# Exploring a Minibinder's Interface with an Hpt Domain

## The starting design

Our starting point was an 86-residue minibinder that laid two of its helices against a helical face of an Hpt domain-containing protein from a Chitinophagaceae bacterium.

The target: MSEDLIDYSFLEELSGGAPQYKYDILGIFLDTMNEGLHNLANHITSDDFEAIEKQAHALKSPSGIVKVKGMHEIFQKIEHLGRERTGKEEIMQLFAEVQSTYQAAKPILEEERAKNEKLLDKEE

The starting binder: QSVGEILMGKIARLFNRLERLRKRNRAHPGKGSKKIKRKLNRLNKRLIRLQFRAGYVGDAPADAEEAEEIQEQIDEVEEEIEELEQ

Co-folded model of the target and the binder:
Amino acid sequence: MSEDLIDYSFLEELSGGAPQYKYDILGIFLDTMNEGLHNLANHITSDDFEAIEKQAHALKSPSGIVKVKGMHEIFQKIEHLGRERTGKEEIMQLFAEVQSTYQAAKPILEEERAKNEKLLDKEE
Amino acid sequence: QSVGEILMGKIARLFNRLERLRKRNRAHPGKGSKKIKRKLNRLNKRLIRLQFRAGYVGDAPADAEEAEEIQEQIDEVEEEIEELEQ
């Protein structure tokens, strides 16, 4: 089920149930992942290991807050390989996995964000 | 307690102050309530971006400049919150 792909428990704890926080963090998470994964793909193509490390590092923290299954661990592995300046084939496999996971999660996150938008409309 | 955890704690307290201001603005609607709401929403988004940045700050010397930049931005957000709380 979608609950297995995304664990909302930490987000609920941080938000205290506040719909404005959830609406905004999910929106910013989606924007961050869309832009960050695009940039990471370019860095991998360019063999820019320093940029790979920095981009994966930047995506790791959001994935620890909005917990999509496996994404935080995958970014941590990509970051490590980028830091060691090695393992491009493994980086490409990890990137394909995280991209596939994110694409599956994206519509679920968008739906959750829309629910919070409706809650904000009711509060007005 | 790491520098990142300290920054995260500061950000969490600012989120609580923002939520309190949002409830106050909703409970006392009037002239300027929409302008206040837009400012609160902007600050909320700014804090979320800082929250993401703080999450990857460690205790290494290389992280010190980033931690200082995040702290400066936290201070700016806090000043704006203080203005709204008056």

The binder's second helix made most of the contacts. Its Ile48 and Phe52 sat on a largely hydrophobic patch around the target's Ile25 and Ile28, and farther along, its Tyr56 met the target's His57, Ala58 and Ser61. From the first helix, Phe15, Arg22 and Arg26 reached the target's Tyr21, Gln20 and Glu123, respectively.

Every structure and binding effect here was a computed guess, presumably reasonable but never measured.

## Arg22Ala

The first design shortened the binder's Arg22, which rested against the target's Gln20. One would expect this variant to bind far more weakly than the start. It could no longer be placed reliably on the target, so perhaps the long side chain had helped seat the first helix.

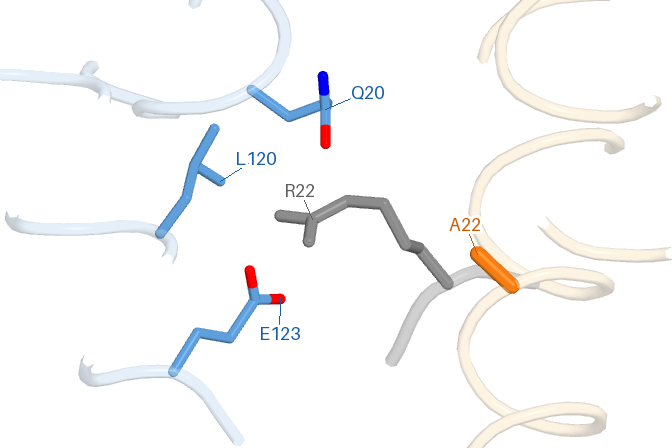
Arg22Ala, with the old side chain gray, the new one orange, and target residues Gln20, Leu120 and Glu123 blue. The close-ups each come from a single predicted structure, whose polar contacts are dashed; the description keeps to bonds found in a majority of the models.

## Ile48Tyr

Next, tyrosine replaced the binder's Ile48, nestled among the target's Tyr21, Asp24, Ile25 and Ile28. For predicted binding, this was very harmful. No dependable arrangement emerged, and I suspect the large ring with its hydroxyl did not fit.

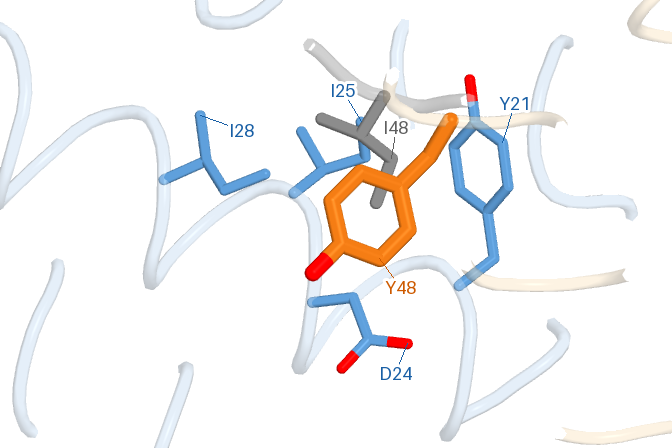
Ile48Tyr beside target residues Tyr21, Asp24, Ile25 and Ile28.

## Val57Gly

The binder's Val57, a loop residue with no lasting target contact, became glycine. If I had to sum up the prediction in a word, it'd be better, and this became the working design. Glycine made no lasting contact either, but the binder's Tyr56 left the target's Ser61 for Phe10, and the binder's Asp59 formed a salt bridge with the target's Lys60. A more flexible backbone may have let these neighbors resettle.

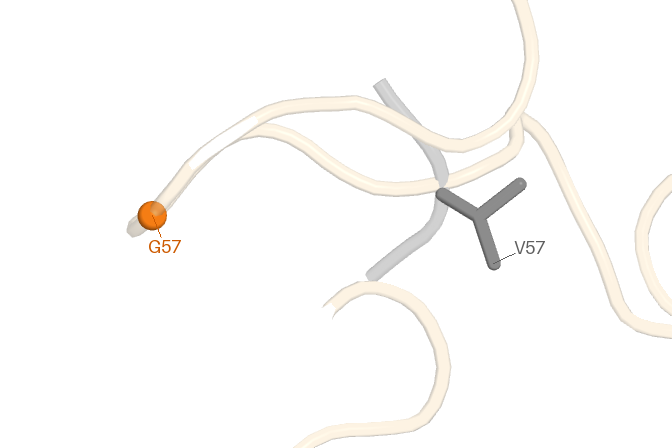
Val57Gly, with the old binder laid onto the new pose.

## Tyr56Phe

The binder's Tyr56 now lay against the target's Phe10, Gly64 and Ile65, and this change removed its hydroxyl. Introducing Tyr56Phe left predicted affinity about the same, so tyrosine stayed. Phenylalanine still touched the target's Phe10 and Ile65 and made a backbone hydrogen bond to Ser61, suggesting that the hydroxyl contributed little.

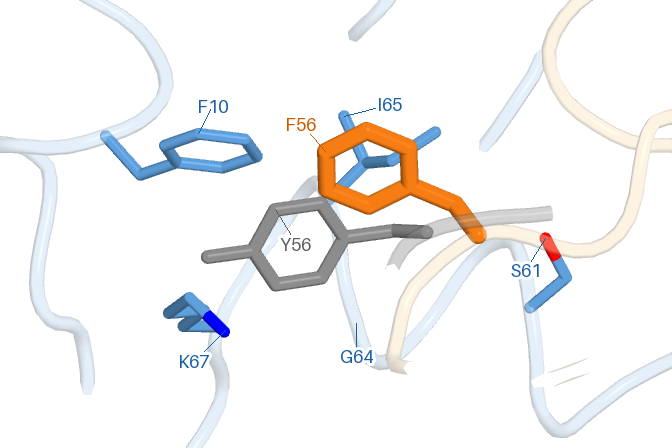
Tyr56Phe with target residues Phe10, Ser61, Gly64, Ile65 and Lys67.

## Arg22Met

Back on the binder's first helix, methionine replaced Arg22 beside the target's Gln20. One would expect weaker binding than with the working design. Methionine found no steady partner, and the binder's Arg26 lost its salt bridge to the target's Glu123. Length without arginine's charged, polar tip was apparently not enough.

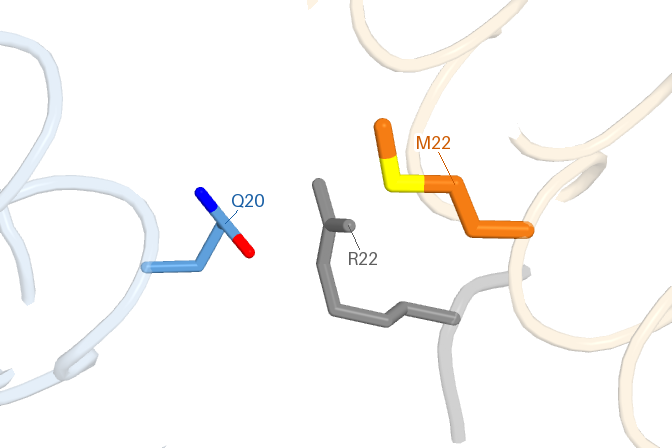
Arg22Met beside the target's Gln20.

## Ala62Val

On the binder's third helix, Ala62, which only grazed the target's His57, became valine. For modelled binding, this was essentially inconsequential, and it was not kept. Valine made no sustained contact, probably because this position lay at the fringe of the interface.

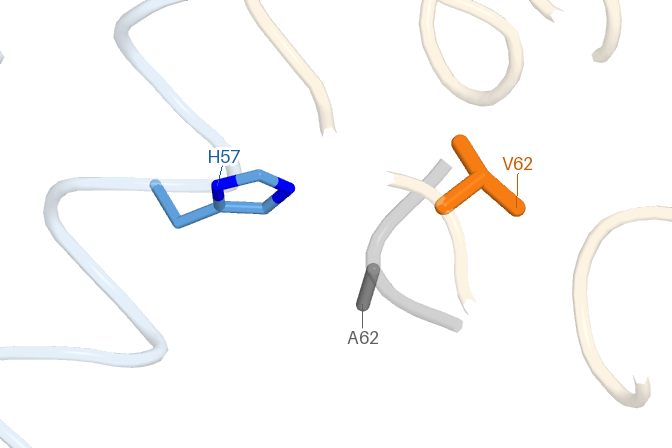
Ala62Val near the target's His57.

## Ile48Leu

This design swapped the binder's Ile48 for its isomer, leucine, at the site lined by the target's Tyr21, Asp24, Ile25 and Ile28. My summary of the prediction would be much worse. Leucine kept the other partners but lost Tyr21, as did the hydrogen bond from the binder's Gln51. The binder's Arg22 also left the target's Gln20, and its Arg26 lost the salt bridge to the target's Glu123. Evidently, where the side chain branched mattered, even at equal size.

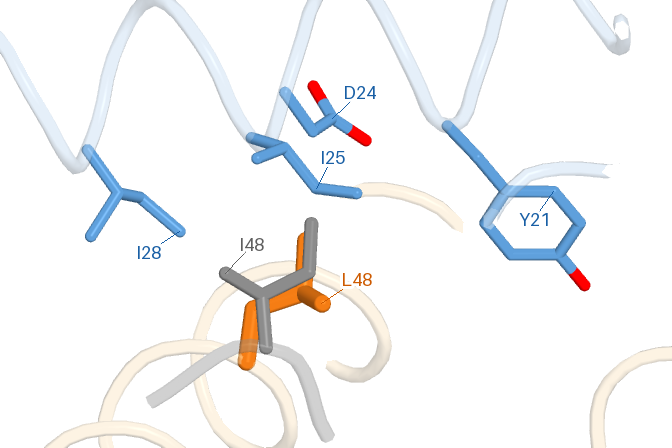
Ile48Leu among target residues Tyr21, Asp24, Ile25 and Ile28.

## Phe52Trp

Tryptophan then replaced the binder's Phe52, which pressed against the target's Ile25, Ile28, Phe29, Pro62 and Ile65 and made a backbone hydrogen bond to Ser61. Introducing it sharply decreased predicted affinity. Most contacts survived, but the ring traded the target's Ile25 for Thr32. It may have been too big to sit as phenylalanine had.

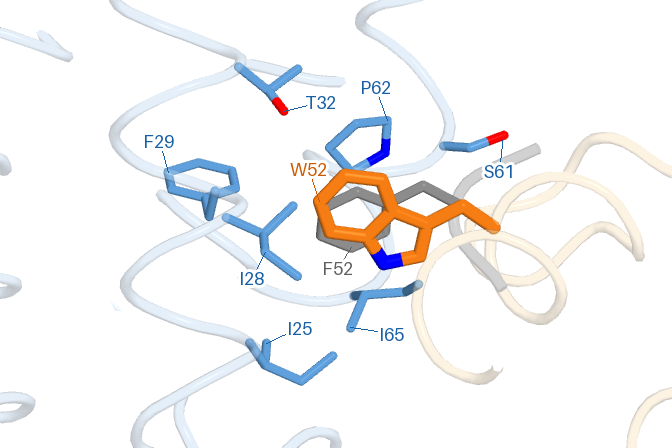
Phe52Trp with target residues including Ile25, Ile28, Phe29 and Thr32.

## Phe52Ile

In the same hydrophobic pocket, the binder's Phe52 became isoleucine. One would expect this variant to hold the target far more weakly than the working design. Isoleucine reached only the target's Ser61 and Pro62, and the binder's Lys45 came away from the target's Ile28. The shorter side chain probably left the pocket underfilled.

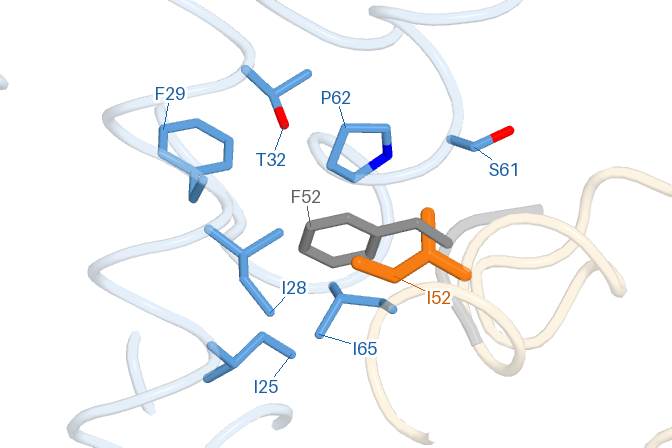
Phe52Ile with target residues including Ile28, Phe29, Ser61 and Pro62.

## Tyr56Asp

Here aspartate replaced the binder's Tyr56, taking the ring away from the target's Phe10, Gly64 and Ile65. For predicted binding, this made little difference, and the working design stood. Aspartate merely brushed the target's Ser61, Gly64 and His72, which suggested that the ring's packing was dispensable.

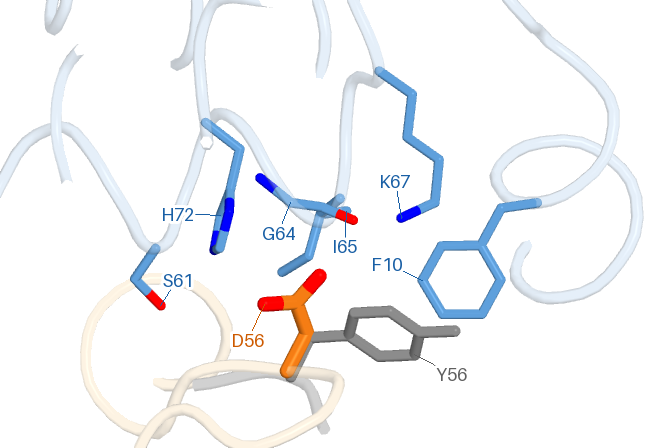
Tyr56Asp with target residues including Phe10, Ser61, Gly64 and His72.

## Tyr56Asn

The binder's Tyr56, still against the target's Phe10, Gly64 and Ile65, next became asparagine. In a word, the prediction was better, and the change joined Val57Gly in the working design. Asn56 lay against the target's His57, Ala58 and Ser61, with a backbone hydrogen bond to His57 and hydrogen bonds to the backbones of Ala58 and Ser61. Meanwhile, the binder's Asp59 let go of the target's Lys60 and His72. Unlike aspartate's carboxylate, an amide can both donate and accept hydrogen bonds, which may have suited this stretch of backbone.

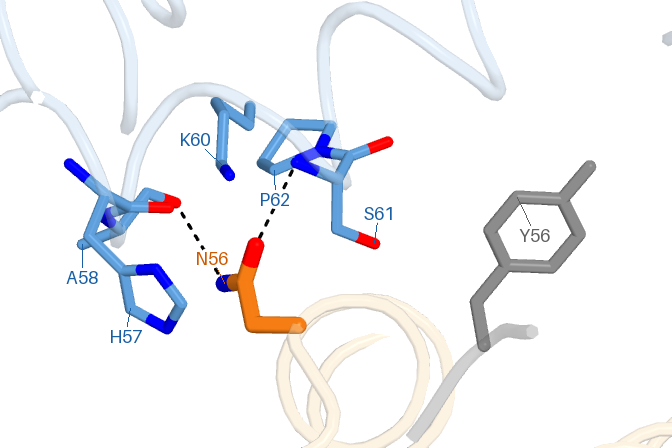
Tyr56Asn, with the old binder laid onto the new pose, near target residues including His57, Ala58 and Ser61.

## Asn41Tyr

On the binder's second helix, Asn41 only skimmed the target's Gln20 and Asp24. Introducing tyrosine there greatly decreased computed affinity. Tyrosine skimmed the same residues, and the binder's Arg22 even gained a salt bridge to the target's Glu123. The contacts did not explain this result.

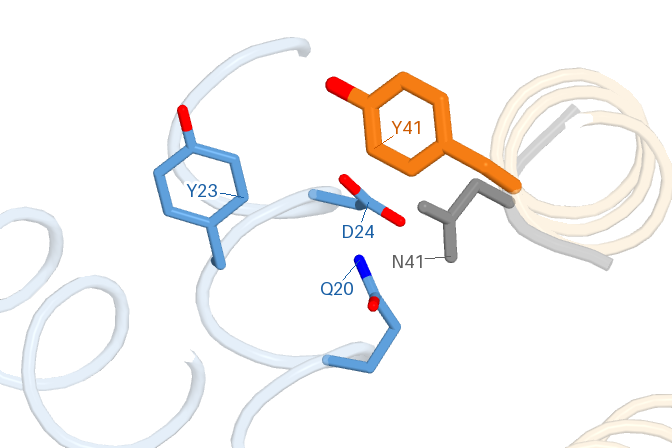
Asn41Tyr near target residues Gln20, Tyr23 and Asp24.

## Ile48Tyr, revisited

Tyrosine again replaced the binder's Ile48 amid the target's Tyr21, Asp24, Ile25 and Ile28, now with both retained changes present. One would expect much weaker binding than with the working design. Once more the binder's placement was uncertain, consistent with a site too snug for the ring.

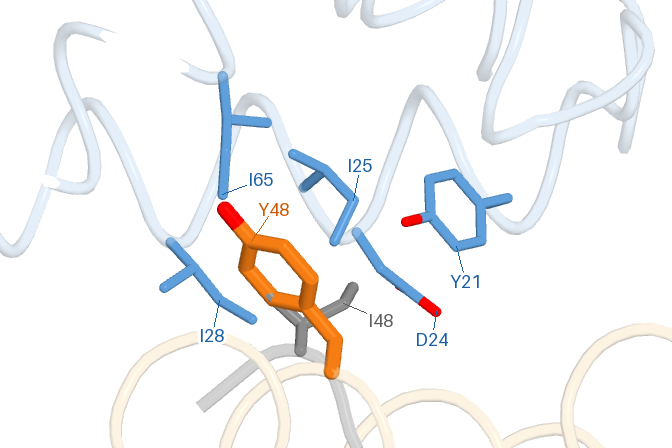
Ile48Tyr with target residues Tyr21, Asp24, Ile25, Ile28 and Ile65.

## Arg22Met, revisited

Methionine also returned in place of the binder's Arg22, which still touched the target's Gln20. For predicted binding, this was very harmful. Methionine had no steady partner, and the binder shifted: its Met8 took over the target's Tyr21, its Phe15 and Asn41 met the target's Gln20, and its Glu19 and Arg26 left the target's Ala18 and Glu123. Arginine seemed to have kept the first helix in register.

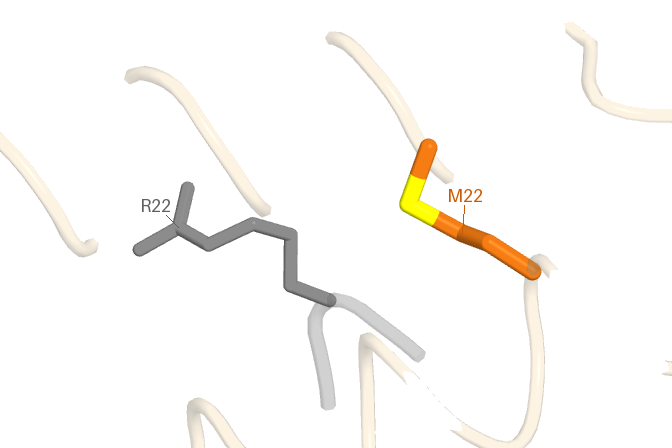
Arg22Met, with the old binder superimposed on the new pose.

## Gly55Asp

Aspartate replaced Gly55, on the binder's second helix, in faint contact with the target's Ser61. If I had to give the prediction one word, it'd be worse. Aspartate hydrogen-bonded to Ser61 and leaned on the target's Ile65, while the binder's Asn56 moved a hydrogen bond from the backbone of the target's Ala58 to that of His57. That disturbance, or a charge beside a hydrophobic residue, may have outweighed the added contacts.

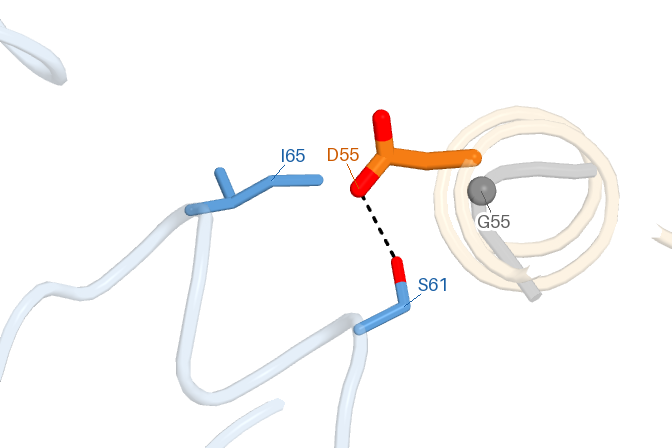
Gly55Asp beside target residues Ser61 and Ile65.

## Arg22Ser

This change put serine where the binder's Arg22 met the target's Gln20. Introducing it greatly decreased predicted affinity. Serine held no lasting contact, and the binder slid: its Phe15, Glu19 and Arg26 lost their packing partners, while its Met8 found the target's Leu14 and Tyr21 and its Lys37 paired with the target's Glu123. A small polar group apparently could not supply arginine's reach and charge.

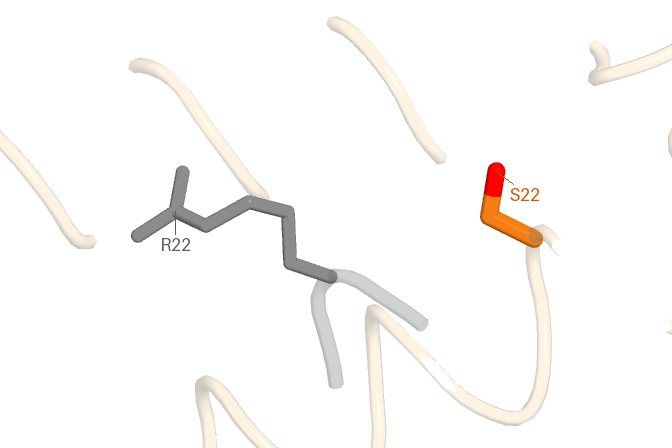
Arg22Ser, with the old binder laid onto the new pose.

## Val57Gly and Tyr56Asn together

The best design carried Val57Gly and Tyr56Asn. It was predicted to bind far better than the start, with a confidently modelled interface.

Its sequence: QSVGEILMGKIARLFNRLERLRKRNRAHPGKGSKKIKRKLNRLNKRLIRLQFRAGNGGDAPADAEEAEEIQEQIDEVEEEIEELEQ

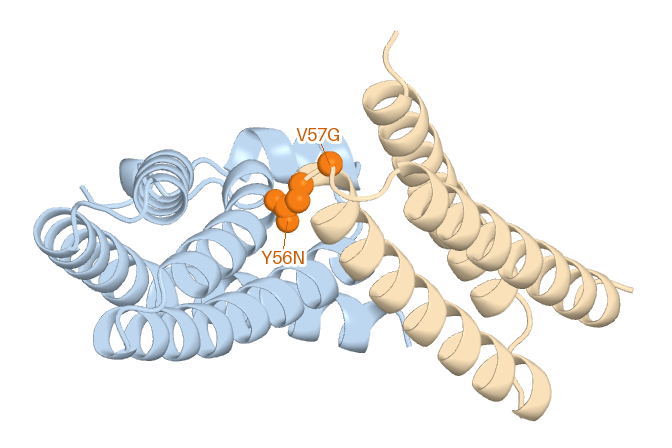
The final complex, with the target pale blue, the binder pale orange, and the changes Val57Gly and Tyr56Asn marked by orange spheres.

So what did this target want? The predictions favored a closely fitted hydrophobic center, with isoleucine at binder position 48 and phenylalanine at 52. Around it, the binder's Asn44 and Gln51 hydrogen-bonded to the target's Asp24 and Tyr21, and its Arg26 and Lys37 paired with the target's Glu123 and Glu124, although those positions were never varied. On the binder's first helix, the predictions favored long, charged Arg22 over every replacement tried.

The room for improvement lay where the binder's second helix ended, with a small amide at 56 to meet the target's backbone and a flexible glycine at 57. The predictions argued against reshaping binder residues 48 or 52, even conservatively, and against giving up Arg22, placing tyrosine at 41, or placing aspartate at 55.